Mutating a nanobody against a Kribbella substrate-binding family protein

The target is a substrate-binding family protein from Kribbella, or possibly one domain of it: MLGYFVETFLMTPTEQDRVRNLLLGFADRAGSQMTAIYMEALDSQPAAIEALIEAARRGDVSAVAITAADSIAAPYRRELDDAGVRLLIARDSP

The starting binder is a 123-residue nanobody: EVQLVESGGGVVQPGGSLRLSCAASGFTISGFALYWYRQAAGIERELIASISPGGTTGYVDSVKGRFTISRDNSENTMYLQMNSLRAEDTGLYYCTAAGPPGGNPSSGMVYYWGQGTLVTVSS

Computed backbone of the complex, before any changes:
């Protein structure tokens, strides 16, 4: 499983750690190993999502955990769907 | 395929020593910041040690003076030397590599994670 999130305006290192822990906890509860987490930088070209898609195609990955349904733009969602990769919205523990 | 593989975990007595290794494949660690995390049962992963691409180290207070992080870029491997081990050091130890996903610092970050190696300190 891979993880992906987008840096928000004025996001602190502590807030970034919280998001990474959310994604790690989600994978642990799903019984899946989180092998990489990608963070897209604010106001940058979408390099992290492109690297994620390349890793997903190469790495035999079945799922990507995200923090919100709109974290990934439509063209990239289509590329992941074409590769057979599911998008999963990470939630806190029940 | 990118992998981080931890090794060197085991069962030791209090006051004992272990050396953990983290072997990287599918990428070169030289441009990456490297970290050790540990996870006790029922707790989220805790950052315990860091080493920058340039070799600057950092530690949390609970391990300062007992643990030493190091990197060997020629072997594509990172290490954690653990001395004076205590029962509270028991847990699953993960290595992490963090860097820009395309080599461009403004393009975001990727964090690669290993599967962990178990350390048990038991009296």
């Amino acid at each position: 499983m891979l993880g992906y999130f987008v840096e928000t305006f004025l996001m602190t290192p502590t807030e970034q750690d919280r998001v990474r822990n959310l994604l790690l906890g989600f994978a642990d509860r799903a019984g899946s190993q989180m092998t990489a987490i990608y963070m897209e930088a604010l106001d940058s070209q979408p390099a992290a999502i492109e690297a994620l898609i390349e890793a997903a195609r190469r790495g035999d990955v079945s799922a990507v955990a995200i923090t919100a349904a709109d974290s990934i733009a439509a063209p990239y969602r289509r590329e992941l769907d074409d590769a057979g990769v599911r998008l999963l919205i990470a939630r806190d523990s029940p | 395929e990118v992998q981080l593989v931890e090794s060197g975990g085991g069962v030791v007595q209090p006051g004992g020593s272990l050396r953990l290794s983290c072997a990287a494949s599918g990428f070169t660690i030289s441009g990456f910041a490297l970290y050790w995390y540990r996870q006790a049962a029922g707790i989220e992963r805790e950052l315990i040690a860091s080493i920058s691409p340039g070799g600057t180290t950092g530690y949390v207070d609970s391990v300062k003076g007992r643990f030493t992080i190091s990197r060997d870029n020629s072997e594509n491997t990172m290490y954690l030397q653990m001395n004076s081990l205590r029962a509270e050091d028991t847990g699953l130890y993960y290595c992490t590599a963090a860097g820009p996903p395309g080599g461009n610092p403004s393009s975001g970050m990727v964090y690669y994670w290993g599967q962990g190696t178990l350390v048990t300190v038991s009296s």

Residues are numbered sequentially along each chain, with no antibody numbering scheme. Every structure and every effect on binding described here comes from computation rather than experiment.

The site centers on a target strand and the helices beside it. The binder's CDR3 and the framework just after it run along this strand, with backbone hydrogen bonds from binder Met109, Tyr111 and Trp113 to target Met39, Ile37 and Thr35, respectively. On a neighboring helix, target Asn21 meets binder Glu44, and target Leu24 and Asp28 meet binder Arg45. Each step mutates the best design so far, called the parent.

The first step makes S107W and Y112S in CDR3. Ser107 grazes the target between Met39 and Ala48, and Tyr112 rests on target Ala36. In the modelled complex, the variant binds far less favorably than the parent and is dropped. It has no reliable pose, so contacts cannot show whether the added bulk or the lost ring matters more.

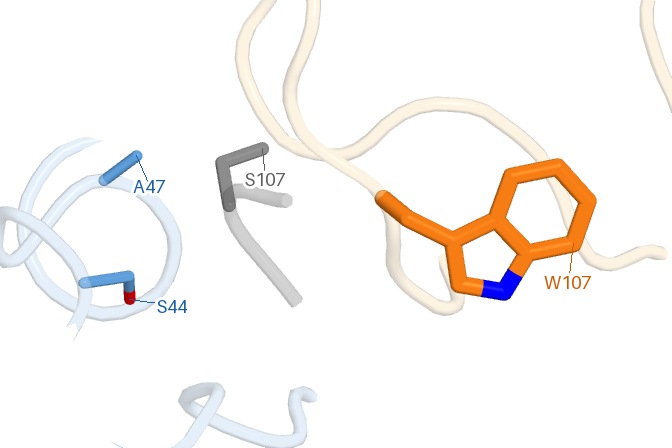
S107W laid onto the parent's pose, with the old side chain in gray, the new one in orange, and target Ser44 and Ala47 in blue. In every panel, a dashed line is a polar contact in that particular model; only those that persist from model to model count as bonds in the text.

Next, S107M changes the same lightly engaged serine, while V110Y replaces a valine lying against target Tyr38. With these mutations, the binder is predicted to bind much less strongly, so the parent stays. Again no dependable pose emerges. Both side chains grow, which makes crowding plausible at either position.

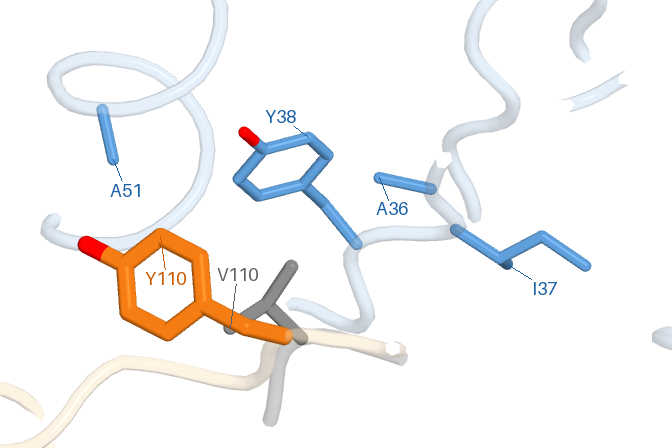
V110Y beside target Ala36, Ile37, Tyr38 and Ala51.

S107G then removes the serine side chain, and Y111F takes the hydroxyl from a tyrosine that leans on target Arg20 and hydrogen-bonds to it. The computed bond with the target is about as strong as in the parent, which is retained. Phe111 loses that hydrogen bond but packs against target Arg20 and Ile37, Gly107 makes little contact, and binder Glu44 stops packing against target Asn21. The hydroxyl appears dispensable, unless the two mutations offset each other.

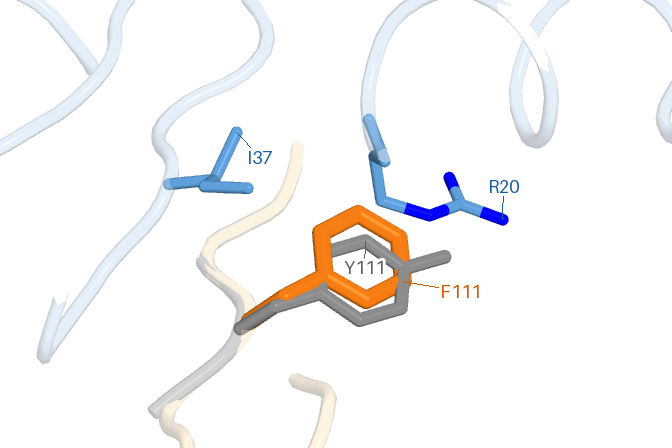
Y111F with target Arg20 and Ile37.

Y111W, made alone, puts a larger ring in place of the tyrosine on target Arg20. This binder is expected to engage the target more tightly, and it becomes the parent. Trp111 keeps the backbone hydrogen bond and spreads across target Phe5, Arg20, Ile37 and Met39, while binder Ser107 settles against target Ala47. Covering more nonpolar surface probably outweighs the lost hydrogen bond to Arg20.

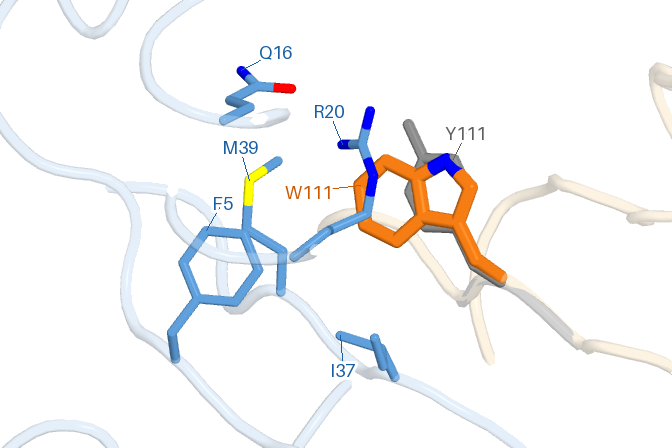
Y111W among target Phe5, Gln16, Arg20, Ile37 and Met39.

The following step pairs A33D in CDR1 with G102R in CDR3. Neither old residue touches the target steadily. In the model, the variant binds more favorably than the parent, and both mutations are carried forward. Arg102 forms salt bridges with Glu50 and Glu54 on a target helix, lies against Glu50 and Ala51, and hydrogen-bonds to the Glu50 backbone. Asp33 makes no steady contact, so the arginine is the likelier contributor, although this step does not separate them.

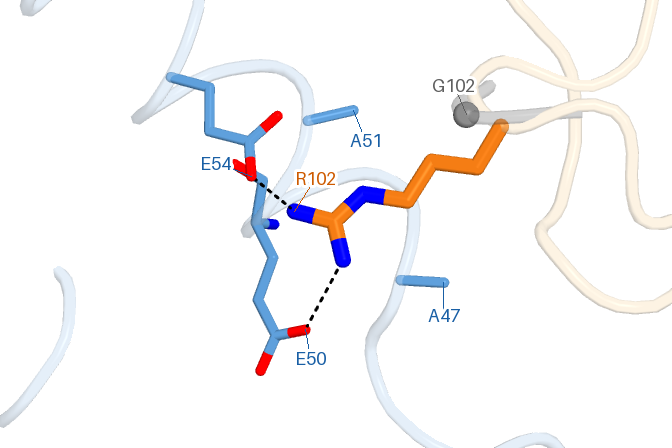
G102R with target Ala47, Glu50, Ala51 and Glu54.

R102H replaces that arginine, with its links to target Glu50, Ala51 and Glu54, by a shorter and mostly neutral residue. So mutated, the binder is predicted to bind about as strongly, and the parent keeps Arg102. His102 retains only the contact with Ala51. This suggests that the salt bridges add little net benefit, as is common for charges exposed to water, and that covering Ala51 may count for more.

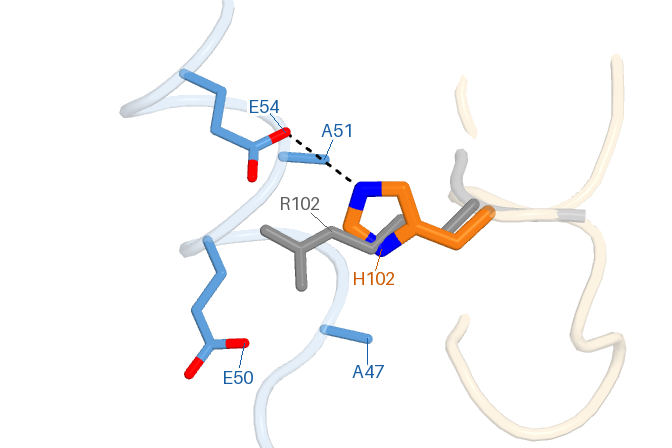
R102H with target Ala47, Glu50, Ala51 and Glu54.

R102H now comes with W111A, which removes the ring covering target Phe5, Arg20, Ile37 and Met39. The modelled bond is far weaker than in the parent, and the variant is set aside. Ala111 keeps only its backbone hydrogen bond, His102 still meets target Ala51, and binder Pro101 leaves target Ala48. Since R102H alone changes little, the missing tryptophan ring is the probable cause.

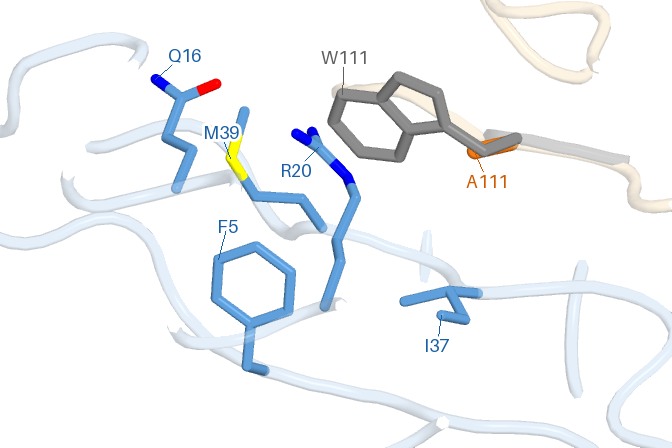
W111A among target Phe5, Gln16, Arg20, Ile37 and Met39.

S106N alters a CDR3 serine that skims target Ala41 and Ser44, and W111Y returns the broadly packed tryptophan to tyrosine. The binder bearing both is expected to engage the target less tightly than the parent, which stays. Asn106 gains a hydrogen bond from its backbone to target Ser44. Tyr111 recovers its bond to target Arg20 but gives up the packing on Phe5, Ile37 and Met39. As with Y111W, nonpolar coverage seems to be worth more here than added hydrogen bonds.

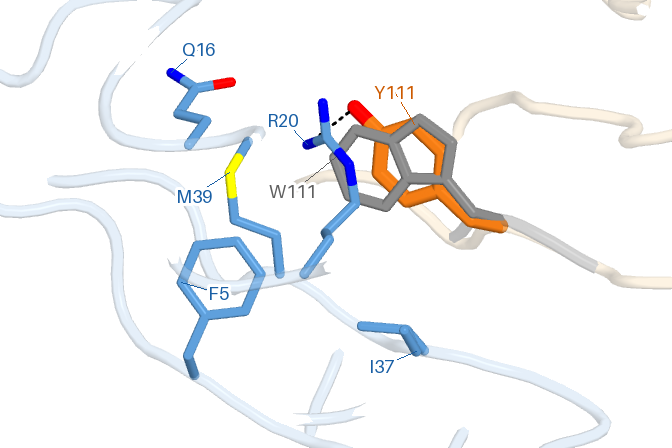
W111Y among target Phe5, Gln16, Arg20, Ile37 and Met39.

S106M puts a long nonpolar side chain at the same position near target Ala41 and Ser44. In the computed complex, the variant binds about as favorably as the parent and is not adopted. Met106 only brushes those two residues, so its extra surface apparently finds nothing to cover.

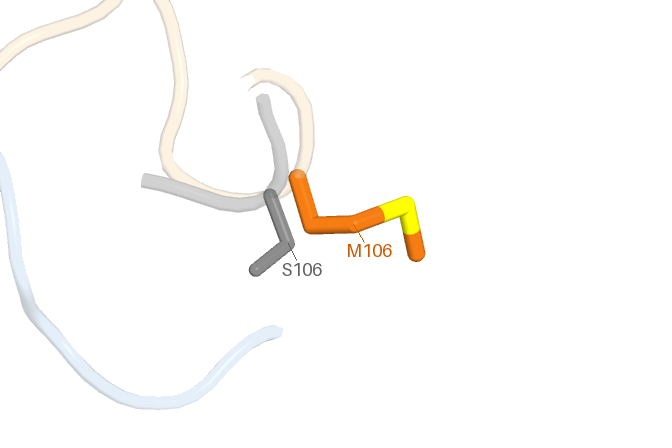
S106M, with no target residue close enough to be drawn.

P101D and V110M change two CDR3 residues that both lie against target Tyr38, with the proline also touching Ala48. These mutations are predicted to make the binder bind much less strongly, and neither is kept. The variant cannot be placed reliably on the target. A charge on this largely nonpolar patch could be costly, as could a looser loop or the longer methionine.

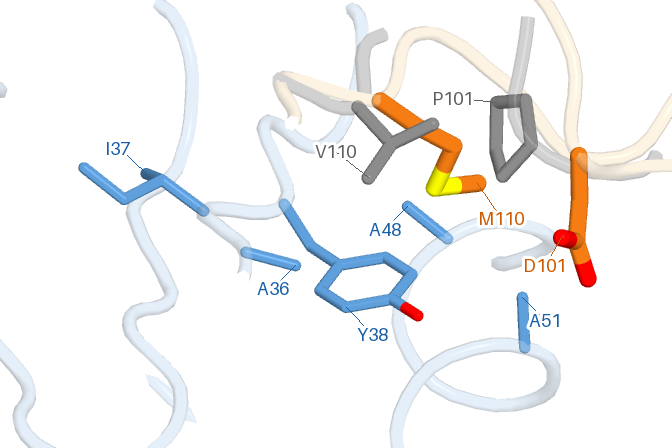
V110M and P101D with target Ala36, Ile37, Tyr38, Ala48 and Ala51.

R102N shortens the arginine that reaches target Glu50, Ala51 and Glu54, while M109L replaces the methionine paired with target Met39. The computed bond is weaker than in the parent, so the parent stands. Leu109 preserves both the backbone hydrogen bond and the packing, whereas Asn102 merely grazes target Ala47. Losing hold of the helix, including the Ala51 contact that histidine keeps, is the likelier explanation, though leucine may contribute.

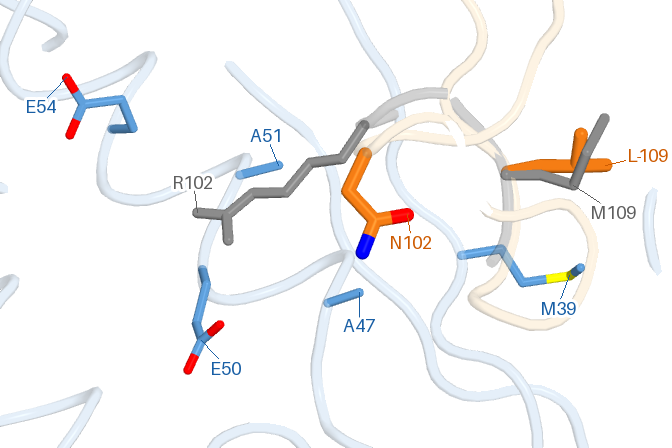
M109L and R102N with target Met39, Ala47, Glu50, Ala51 and Glu54.

G58S changes a CDR2 glycine with no steady target contact, and P101V replaces the proline on target Tyr38 and Ala48. The resulting binder is predicted to engage the target more tightly, and it becomes the parent. Val101 packs only against Ala48, and Ser58 has no steady contact either. Binder Arg45 regains a salt bridge to target Asp28 present at the start, while Arg102 loses target Glu50 and Trp111 loses target Phe5. These contacts do not clearly explain the gain, and neither mutation can be credited alone.

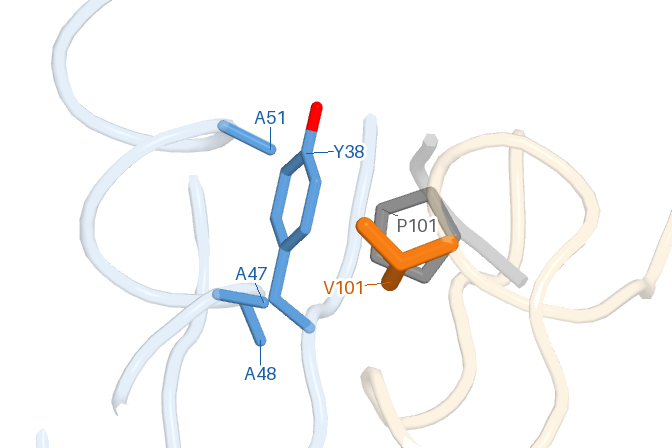
P101V with target Tyr38, Ala47, Ala48 and Ala51.

On this parent, R102N is combined with V110M. Arg102 now touches target Ala51 and Glu54, and Val110 still sits on target Tyr38. In the modelled complex, the variant binds less favorably and is dropped. Asn102 again scarcely reaches target Ala47, while Met110 keeps the Tyr38 contact. Added packing by Val101 on target Ala47 and Trp111 on target Phe5 evidently does not compensate. Two setbacks now share the asparagine, which implicates it without isolating it.

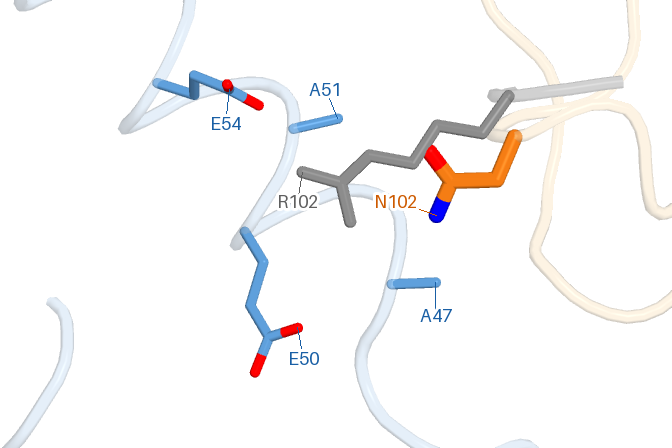
R102N with target Ala47, Glu50, Ala51 and Glu54.

G108V adds a side chain to a CDR3 glycine that brushes target Met39 and Ala41, and W111K replaces the ring on target Arg20, Ile37 and Met39. With both, the binder is expected to bind far less strongly, so the parent remains. No trustworthy pose is found. Lysine would trade a broad ring for a positive charge beside Arg20, and valine may not suit the loop's shape.

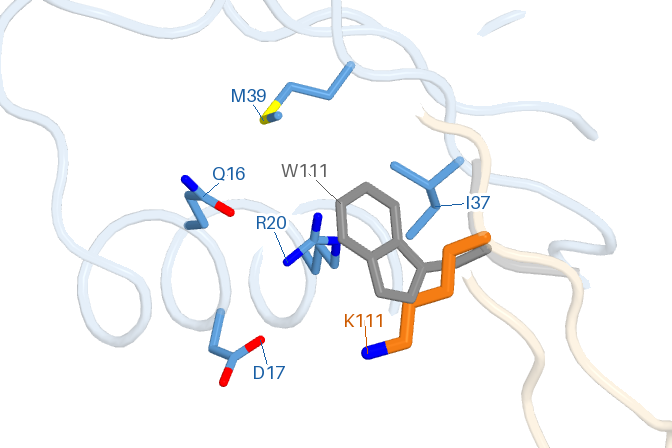
W111K among target Gln16, Asp17, Arg20, Ile37 and Met39.

Y112N, on its own, exchanges the tyrosine resting on target Ala36 for a small polar residue. The predicted bond is far weaker than in the parent, which keeps Tyr112. The variant has no well-defined pose. This single mutation suggests that the tyrosine does more than its modest contact implies, perhaps by shielding the paired backbones or supporting the shape of CDR3.

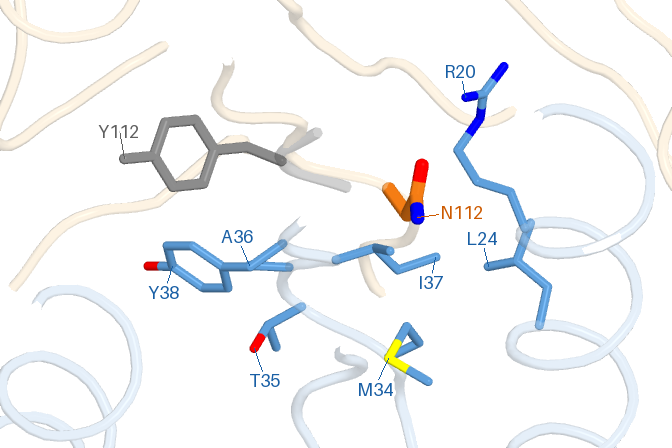
Y112N laid onto the parent's pose, with target Arg20, Leu24 and Met34 through Tyr38.

R102H and W111L alter the arginine on target Ala51 and Glu54 and the tryptophan on target Arg20, Ile37 and Met39. In the model, this binder engages the target much less tightly than the parent, and it is discarded. Leu111 holds only the backbone hydrogen bond, His102 hardly meets Ala51, and binder Arg45 comes off target Leu24. Being nonpolar seems insufficient at position 111 without the reach of a ring, although histidine may also cost something in this parent.

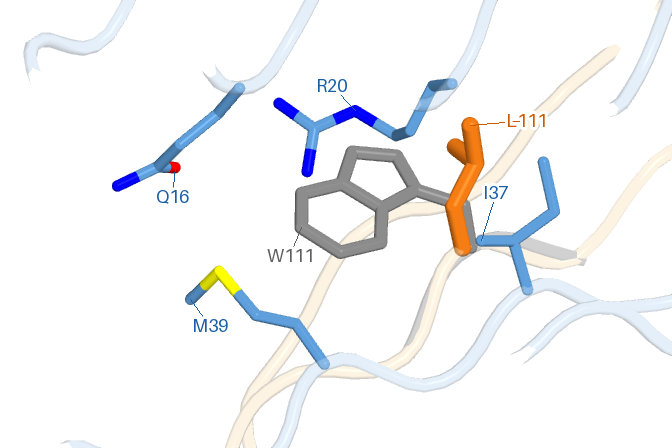
W111L among target Gln16, Arg20, Ile37 and Met39.

G108F places a ring on the glycine near target Met39 and Ala41, while W111D turns the tryptophan on target Arg20, Ile37 and Met39 into an acid. In the computed complex, the variant binds far less favorably, and the parent is unchanged. Phe108 lies against target Ala47 and Ala48, and Asp111 keeps the backbone bond and forms a salt bridge with Arg20. Complementary charge probably cannot replace the tryptophan's packing, though losing the glycine may also strain the loop.

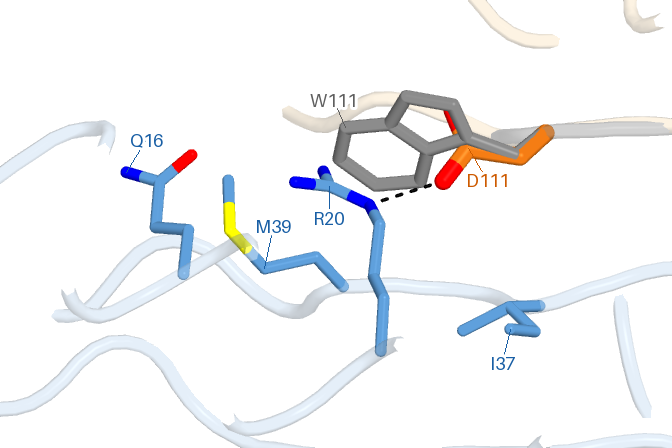
W111D among target Gln16, Arg20, Ile37 and Met39.

R102P replaces the arginine on target Ala51 and Glu54, and Y112M replaces the tyrosine on target Ala36. So mutated, the binder is predicted to bind much less strongly, and the parent stays. Met112 still touches Ala36, but Pro102 has no steady contact and binder Arg45 loses target Leu24 and Asp28. New contacts from binder Trp113 to target Ile37 and binder Gln115 to target Gln33 do not seem to make up for the looser hold on the helices. Either mutation could be responsible.

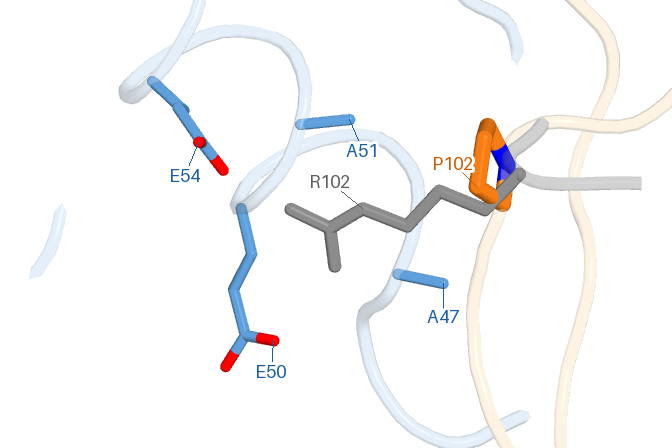
R102P with target Ala47, Glu50, Ala51 and Glu54.

The best design overall carries A33D, G58S, P101V, G102R and Y111W. Its interface is modelled with confidence, and its predicted binding is far better than that of the start. Its sequence is: EVQLVESGGGVVQPGGSLRLSCAASGFTISGFDLYWYRQAAGIERELIASISPGGTTSYVDSVKGRFTISRDNSENTMYLQMNSLRAEDTGLYYCTAAGPVRGNPSSGMVWYWGQGTLVTVSS

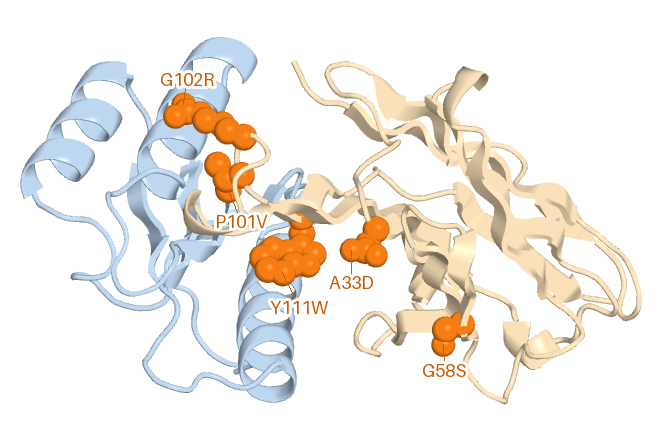
The whole final complex, with the target in pale blue, the binder in pale orange, and the side chains that differ from the start as orange spheres.

For this target, the predictions favor a binder whose residues 109, 111 and 113 pair through the backbone with target Met39, Ile37 and Thr35, with large side chains covering the surface alongside. Binder position 111 wants an aromatic ring over target Arg20, Ile37 and Met39, and tryptophan is the best of those tried. Tyrosine is favored at 112, since every variant that replaces it fares far worse. Binder Met109, Val110 and Trp113 complete the packing on target Met39, Tyr38 and Leu24.

At the helices, the predictions favor a compact nonpolar residue at binder position 101 against target Ala48, and a side chain at 102 that reaches target Ala51. Arginine does this, though its salt bridges appear optional. Framework residues Glu44 and Arg45 add contacts with target Asn21, Leu24 and Asp28. The changes to avoid are small, aliphatic or charged residues at binder position 111 and asparagine at 112. Paired mutations also argue, less firmly, against aspartate at 101, asparagine or proline at 102, and added bulk at 107, 108 or 110.